# Reviewing a minibinder against Vagococcus shikimate kinase

The binder covered a mixed surface of Vagococcus shikimate kinase: glycine-rich loops and charged side chains, flanked by helices bearing hydrophobic patches.

Target sequence: MKQVLLIGFMGAGKSTVGKMLAKQLQVDFVDSDEVIVEKAGMTIAEFFEKNGEAAFRQLETDTLKELASKPGIIATGGGIVTGEGNREALKQVHNVVFLKADPLVSLDRIMNDEHVIRPLVLEKSSDEIVELFTGRLKLYEECADWVVDTSVLSPQEVCDSILNQIVIKNS

The starting design, a helical minibinder of 79 residues: SDEFKEKLEYAIEEMVKLIEKYRNSDNKELRKVAKEAKDALKKFLRNGGFKNLDKDLVDEFLKEIKEIHKELREVLKKQ

Here is the predicted structure of the unmutated complex.
């Protein structure tokens, strides 16, 4: 079954790489958070506020299991590995790929504004962002079948790396 | 709390996705929504929103996200 699930911190290129993979493998691309938003009828932040974390984690796990039951490329939210039920569901997926990126490089790319990045570094505000990523690094590594460091690769190079690994594993 | 941090992370990720999807859109209104998302995230980060997990800053940010998402839905309906 042609299935790849992408995990990693925000800005790691999960959607961009996932869409490229889906095109080349001729399968559907889906972002699990977009499916959650459709099911909930509200943003994830709103759902957390109204229903709490436990209800969100249940919805997230149910969505993950549904998406993982069929072929396709699945991009997931950065926090998916923190839920125990999600980690158990990920064990049933053959190709879990951790897209590893430096969170500050990713944020800089998105903001493209040194007035944001330079004060964050000088005021140690970036420590909190790095701490979020670092606190999950072991969880990403434990859940992943392999890791691709996206900091030095183009999206196409990341996609090619994943395609090559799929071919090797299936051969 | 871990719940508060998780909610905030998902909110930030939602804005990042919105910015990435629409910042280069051919649709001027979608580019404007993406710019509003960038400005909201920029304001939150510059005001030290992560530094002490300031509840008032986070609540204001979450309100801005809700309004931006509402505007996005309205613009997408016009297409």
């Amino acid at each position: 079954m042609k299935q790849v699930l992408l995990i990693g911190f925000m800005g790691a290129g999960k959607s961009t790489v996932g869409k490229m993979l889906a095109k080349q493998l001729q399968v559907d691309f889906v972002d699990s958070d977009e499916v959650i938003v459709e099911k909930a009828g509200m943003t994830i932040a709103e759902f957390f506020e109204k229903n709490g974390e436990a209800a969100f984690r249940q919805l997230e796990t149910d969505t993950l299991k549904e998406l993982a039951s069929k072929p396709g490329i699945i991009a997931t939210g950065g926090g998916i590995v923190t839920g125990e039920g999600n980690r158990e569901a990920l064990k049933q997926v053959h190709n879990v790929v951790f897209l590893k990126a430096d969170p500050l490089v990713s944020l800089d790319r998105i903001m493209n504004d040194e007035h944001v990045i330079r004060p964050l570094v000088l005021e140690k505000s970036s420590d909190e962002i790095v701490e979020l990523f670092t606190g999950r690094l072991k969880l990403y590594e434990e859940c992943a079948d392999w890791v691709v460091d996206t900091s030095v690769l183009s999206p196409q190079e990341v996609c090619d790396s994943i395609l090559n690994q799929i071919v090797i594993k299936n051969s | 709390s871990d719940e508060f941090k998780e909610k905030l992370e998902y909110a930030i990720e939602e804005m990042v996705k919105l910015i990435e999807k629409y910042r280069n859109s051919d649709n001027k209104e979608l580019r404007k929504v993406a710019k509003e998302a960038k400005d909201a995230l920029k304001k939150f980060l510059r005001n030290g929103g992560f530094k002490n997990l300031d509840k008032d800053l986070v609540d204001e940010f979450l309100k801005e996200i809700k309004e931006i998402h509402k505007e996005l839905r309205e613009v997408l309906k016009k297409q």

All structures and outcomes here were computed, so each verdict reflects a predicted interface rather than a measured affinity.

## Round 1

Swapped into the starting design, methionine in place of Glu6 and leucine in place of Phe50 did not alter predicted binding. Position 6 lost salt bridges to target Arg57 and Arg136 but still lay against Phe48, while the smaller Leu50 retained only target Ile129. The lost contacts seemed dispensable, or were compensated. The starting design remained the current lead.

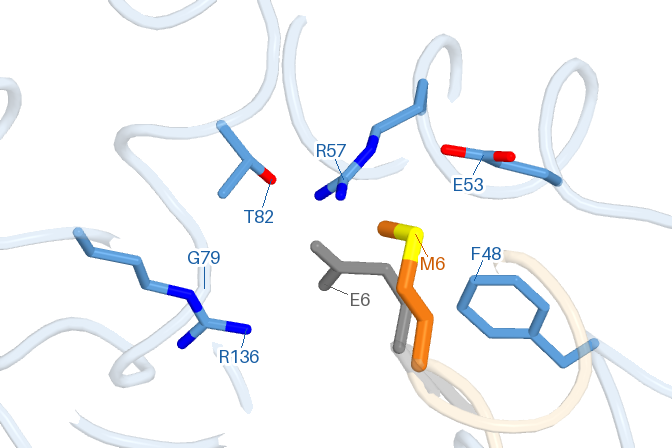
Methionine (orange) in place of Glu6 (gray), with target Phe48, Arg57 and Arg136 in blue. Throughout, dashed lines are the polar contacts of just the one model drawn; some don't hold up in repeat predictions, and the text doesn't count them.

## Round 2

According to the model, glycine in place of Ile12, lysine in place of Glu20 and histidine in place of Arg23 sharply decreased binding. The original residues had contacted target Met10 and Ile110, but the variant could not be placed reliably. Glycine may have destabilized the binder's first helix, although no replacement was isolated.

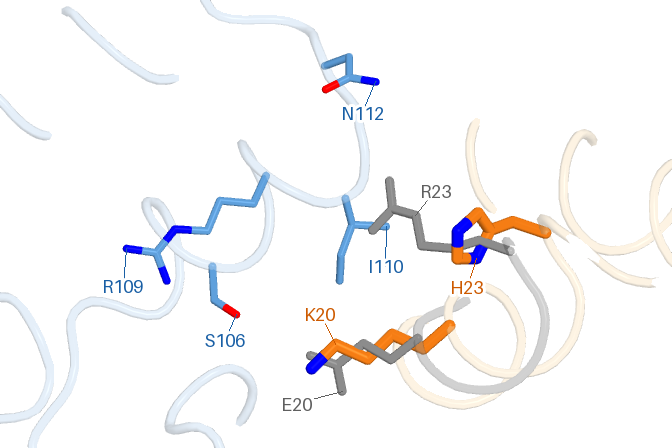
Lysine in place of Glu20 and histidine in place of Arg23, with target Arg109, Ile110 and Asn112.

## Round 3

Carrying methionine in place of Leu45 and tyrosine in place of Lys51, the modelled complex appeared as stable as the current lead's. Position 45 exchanged target Leu107, Val116 and Leu120 for Met111, while binder Tyr51 picked up target Leu120. Hydrophobic contact seemed merely redistributed, and neither replacement was kept.

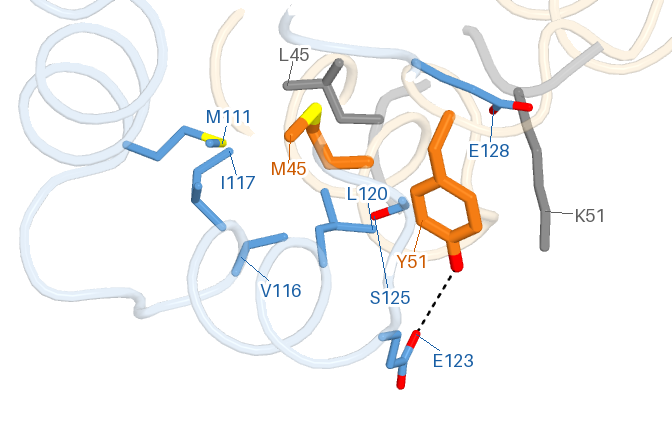
Methionine in place of Leu45 and tyrosine in place of Lys51, with target Met111, Val116 and Leu120.

## Round 4

Introduced into the current lead, arginine in place of Asn52 made little difference to predicted binding and was dropped. This loop position lost its backbone hydrogen bond to target Glu128 and found no lasting partner, suggesting that the bond contributed little.

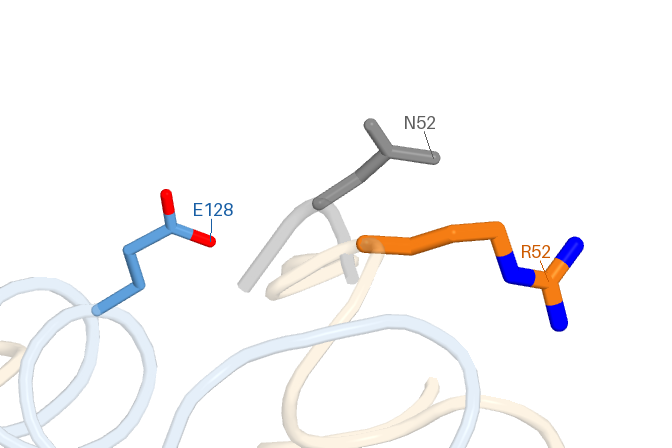
Arginine in place of Asn52, with target Glu128.

## Round 5

In the model, aspartate in place of Glu9, asparagine in place of Leu41 and proline in place of Leu45 decreased binding. Glu9 had paired with target Arg136, and the leucines had covered a patch including target Leu107 and Met111. The variant's position was too uncertain to read contacts, but a polar amide and a helix-breaking proline plausibly suited that patch poorly.

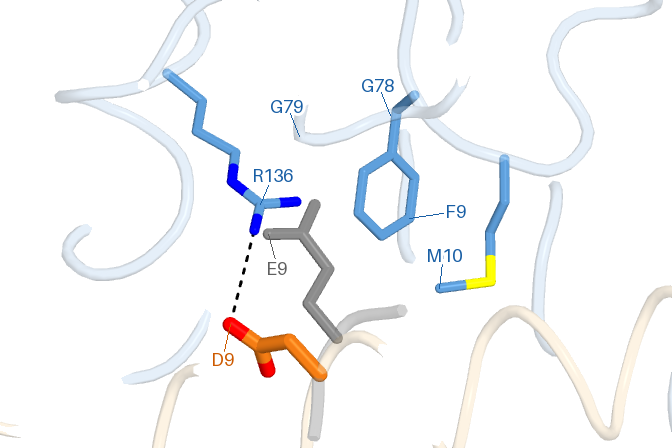
Aspartate in place of Glu9, with target Met10 and Arg136.

## Round 6

With alanine in place of Ile12, the predicted complex appeared far more stable, and this design became the current lead. Both side chains rested on target Met10, and the contacts did not explain the gain. Alanine favors helices and may have allowed a closer fit, without the flexibility of the glycine tried earlier.

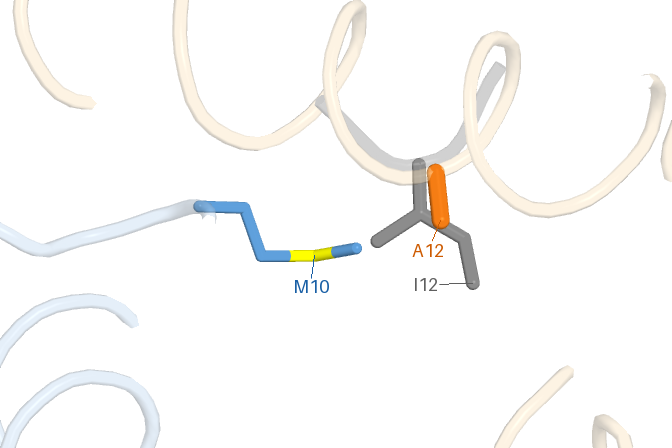
Alanine in place of Ile12, with target Met10.

## Round 7

Swapped into the current lead, glutamine in place of Lys38 and phenylalanine in place of Leu45 boosted predicted binding, and both were carried forward. Gln38 added hydrogen bonds to the backbone of target Ile110 and Met111. Phe45 kept the leucine's latest partners, target Met111, Leu122 and Ser125, and also reached Leu107 and Ile129. Either the polar anchoring or the ring's broader coverage could have been responsible.

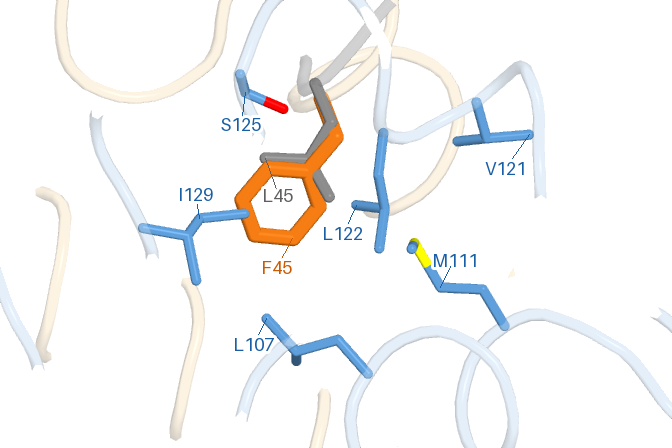
Phenylalanine in place of Leu45, with target Leu107, Met111, Leu122 and Ile129.

## Round 8

According to the model, leucine in place of Tyr10, glycine in place of Asn47 and histidine in place of Ile65 increased binding. All three entered the current lead. Leu10 gave up the tyrosine's hydrogen bond to target Glu60 but stayed against Ile44, Phe48 and Phe56, a nonpolar cluster that may suit a compact hydrophobe. Binder His65 newly met target Thr43, while binder Gly47 only grazed target Lys124. The credit could not be divided.

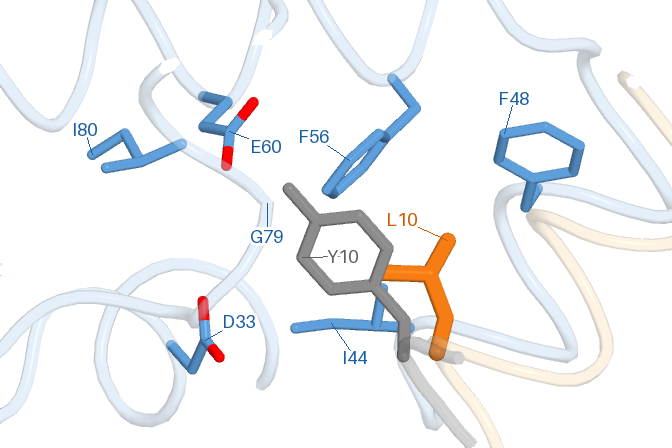
Leucine in place of Tyr10, with target Ile44, Phe48, Phe56 and Glu60.

## Round 9

Carrying phenylalanine in place of Lys7, tryptophan in place of Leu10 and valine in place of Gly48, the modelled complex appeared far less stable. Position 7 lost its salt bridge to target Glu49. Trp10 extended beyond the nonpolar cluster to target Asp33 and Gly77, possibly crowding them. Val48 reached target Ile129 but may have strained the binder's loop.

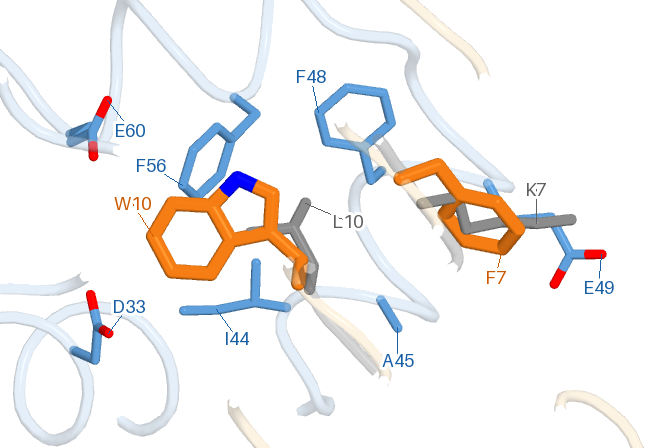
Tryptophan in place of Leu10 and phenylalanine in place of Lys7, with target Asp33, Phe48, Glu49 and Phe56.

## Round 10

Placed in the current lead, aspartate in place of Glu13 and arginine in place of Gln38 left predicted binding about the same and were not adopted. The shorter Asp13 lost the salt bridge to target Lys14 but held the hydrogen bond to the Gly78 backbone. Arg38 traded hydrogen bonds to the target backbone for a salt bridge with target Asp113, perhaps offsetting the losses.

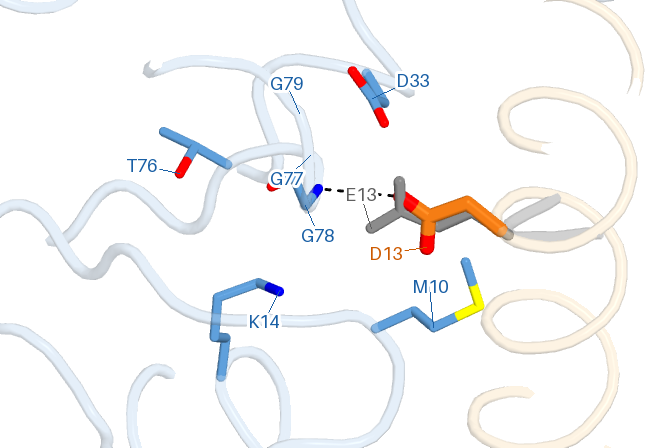
Aspartate in place of Glu13, with target Lys14, Asp33 and Gly78.

## Round 11

In the model, glycine in place of Glu13 and histidine in place of Glu20 greatly decreased binding. Gly13 lost the links to target Lys14, Gly77 and Gly78, whereas His20 stayed on target Ile110 and added a hydrogen bond to Thr16. Removing the carboxylate at position 13, and perhaps loosening the helix, seemed the likelier cause.

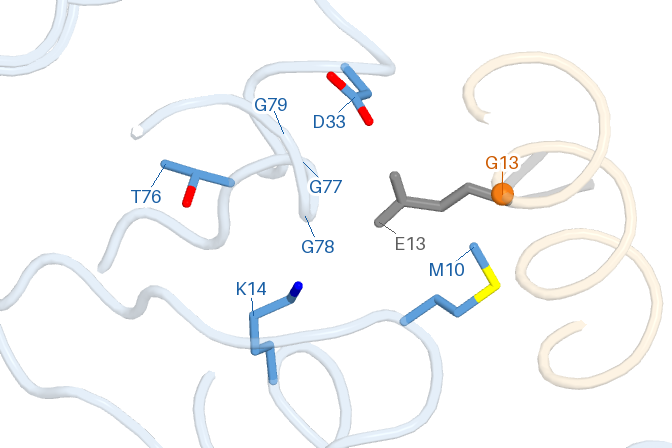
Glycine in place of Glu13, with target Met10, Lys14, Gly77 and Gly78.

## Round 12

With aspartate in place of Glu9, glutamate in place of Phe45 and phenylalanine in place of Arg46, the predicted complex appeared less stable. Asp9 no longer paired with target Arg136, and position 46 lost its backbone hydrogen bond to target Val121. Glu45 let go of target Leu122 and Ile129 and set a charge against Leu107 and Met111, probably a poor match.

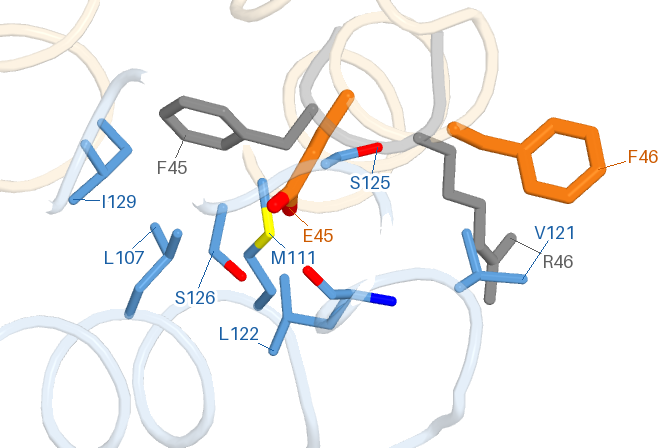
Glutamate in place of Phe45 and phenylalanine in place of Arg46, with target Leu107, Met111, Val121 and Leu122.

## Round 13

Swapped into the current lead, methionine in place of Lys7 and leucine in place of Phe50 did not alter predicted binding, and neither was retained. Met7 lost the salt bridge to target Glu49 but remained on Phe48, and Leu50 preserved the contact with target Glu128. As in round 1, the ring at position 50 looked unnecessary.

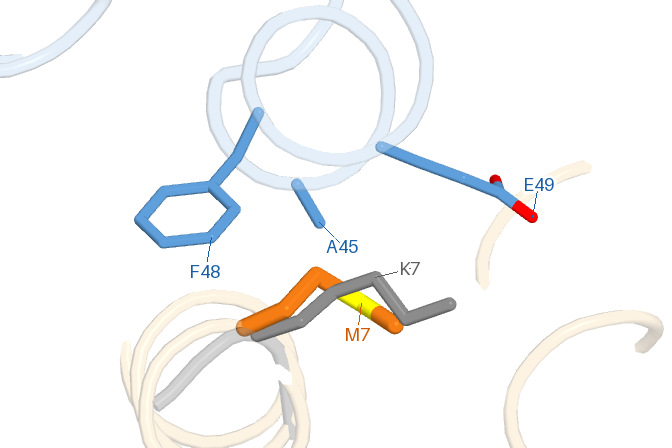
Methionine in place of Lys7, with target Ala45, Phe48 and Glu49.

## Round 14

According to the model, glutamate in place of Val16 decreased binding. Glu16 still touched target Ile110 and added Met10, but binder Ile19 and Glu20 both lost contact with that isoleucine. A longer, charged side chain between two hydrophobic residues probably cost solvation and disturbed neighboring packing.

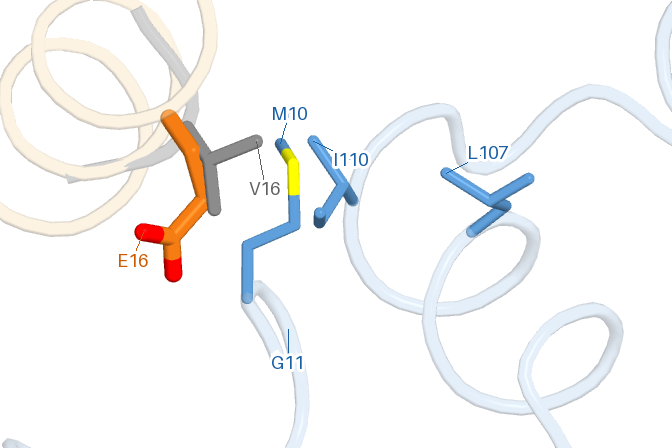
Glutamate in place of Val16, with target Met10 and Ile110.

## Round 15

Carrying tyrosine in place of Arg46, histidine in place of Phe50 and serine in place of Arg73, the modelled complex appeared less stable. Tyr46 found hydrogen bonds to target Asp108 and Asn112 but lost the backbone pairing with Val121, as in round 12. Position 50 shifted from target Glu128 to Ile129, and position 73 lost only marginal contacts. The new interactions apparently did not repay the rearrangement.

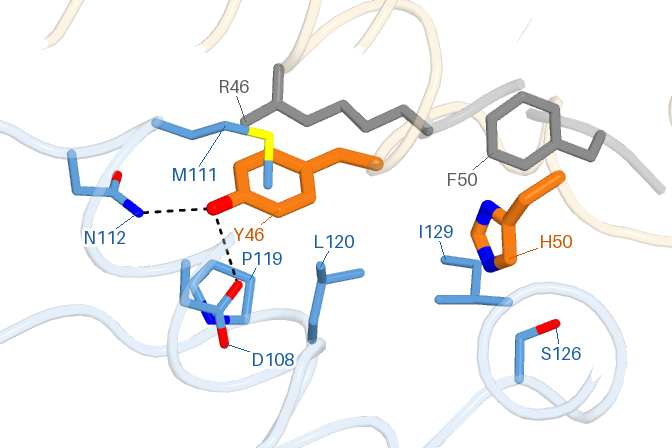
Tyrosine in place of Arg46 and histidine in place of Phe50, with target Asp108, Asn112 and Ile129.

## Round 16

Introduced into the current lead, glutamine in place of Glu3 and phenylalanine in place of Arg73 made no clear difference to predicted binding and were set aside. Gln3 removed a like-charge pairing with target Glu53 but also a hydrogen bond to its backbone, possibly an even trade. Phe73 settled on target Thr43 without evident benefit.

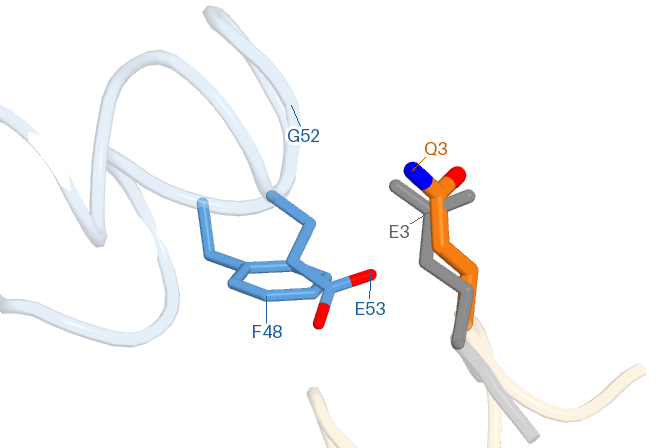
Glutamine in place of Glu3, with target Phe48 and Glu53.

## Round 17

In the model, methionine in place of Leu10, threonine in place of Glu13 and leucine in place of Gln38 sharply decreased binding. The methionine kept the leucine's hydrophobic partners. However, Thr13 lost target Lys14, Gly77 and Gly78, and Leu38 could not hydrogen-bond to the backbone of target Ile110 and Met111. The polar losses offered the more plausible explanation.

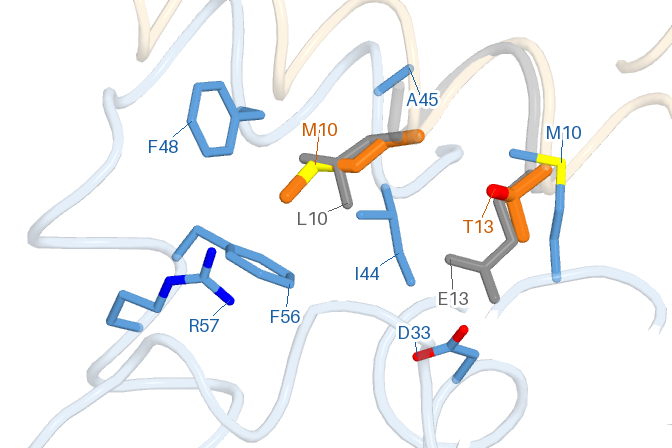
Methionine in place of Leu10 and threonine in place of Glu13, with target Met10, Asp33, Ile44 and Phe48.

## Round 18

With leucine in place of Glu14 and tryptophan in place of Gly47, the predicted complex appeared far less stable. Glu14 had hydrogen-bonded to the backbone of target Ile44 and Ala45, probably capping the start of that helix, which leucine cannot do. Trp47, like the glycine, only brushed target Lys124, so the lost cap seemed the likelier cause.

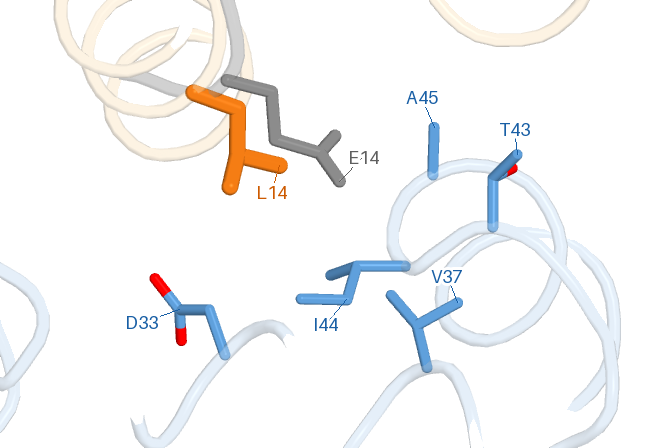
Leucine in place of Glu14, with target Thr43, Ile44 and Ala45.

## What the predictions favored

The best design emerged from round 8, with predicted binding far better than at the start. It carried Leu10, Ala12, Gln38, Phe45, Gly47 and His65.

Final sequence: SDEFKEKLELAAEEMVKLIEKYRNSDNKELRKVAKEAQDALKKFFRGGGFKNLDKDLVDEFLKEHKEIHKELREVLKKQ

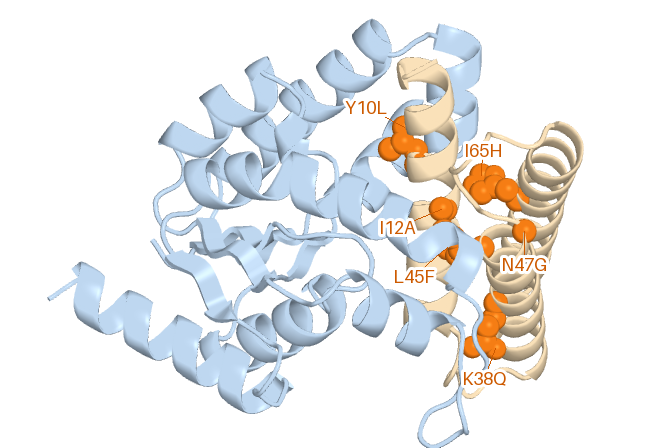
The final complex, with the target pale blue, the binder pale orange and side chains differing from the start as orange spheres.

On the binder's first helix, the predictions favored alanine at position 12 against target Met10, the only gain traced to a single replacement. They also favored leucine at 10 against target Ile44, Phe48 and Phe56, and nonpolar valine at 16 against target Ile110. Two acidic side chains appeared to anchor this helix to the target backbone: position 13 at target Gly78, and position 14 at target Ile44 and Ala45.

On the second helix, they favored a large hydrophobe at 45, a hydrogen-bond donor at 38, and arginine at 46 with its backbone paired to target Val121. Binder positions 3, 6, 7, 50 and 52 tolerated some variation.

Although most replacements came in groups, the predictions argued against negative charge at binder positions 16 and 45, tryptophan at 10, aromatic rings at 46, helix breakers at 12, 13 and 45, and removing the carboxylate at 13 or 14.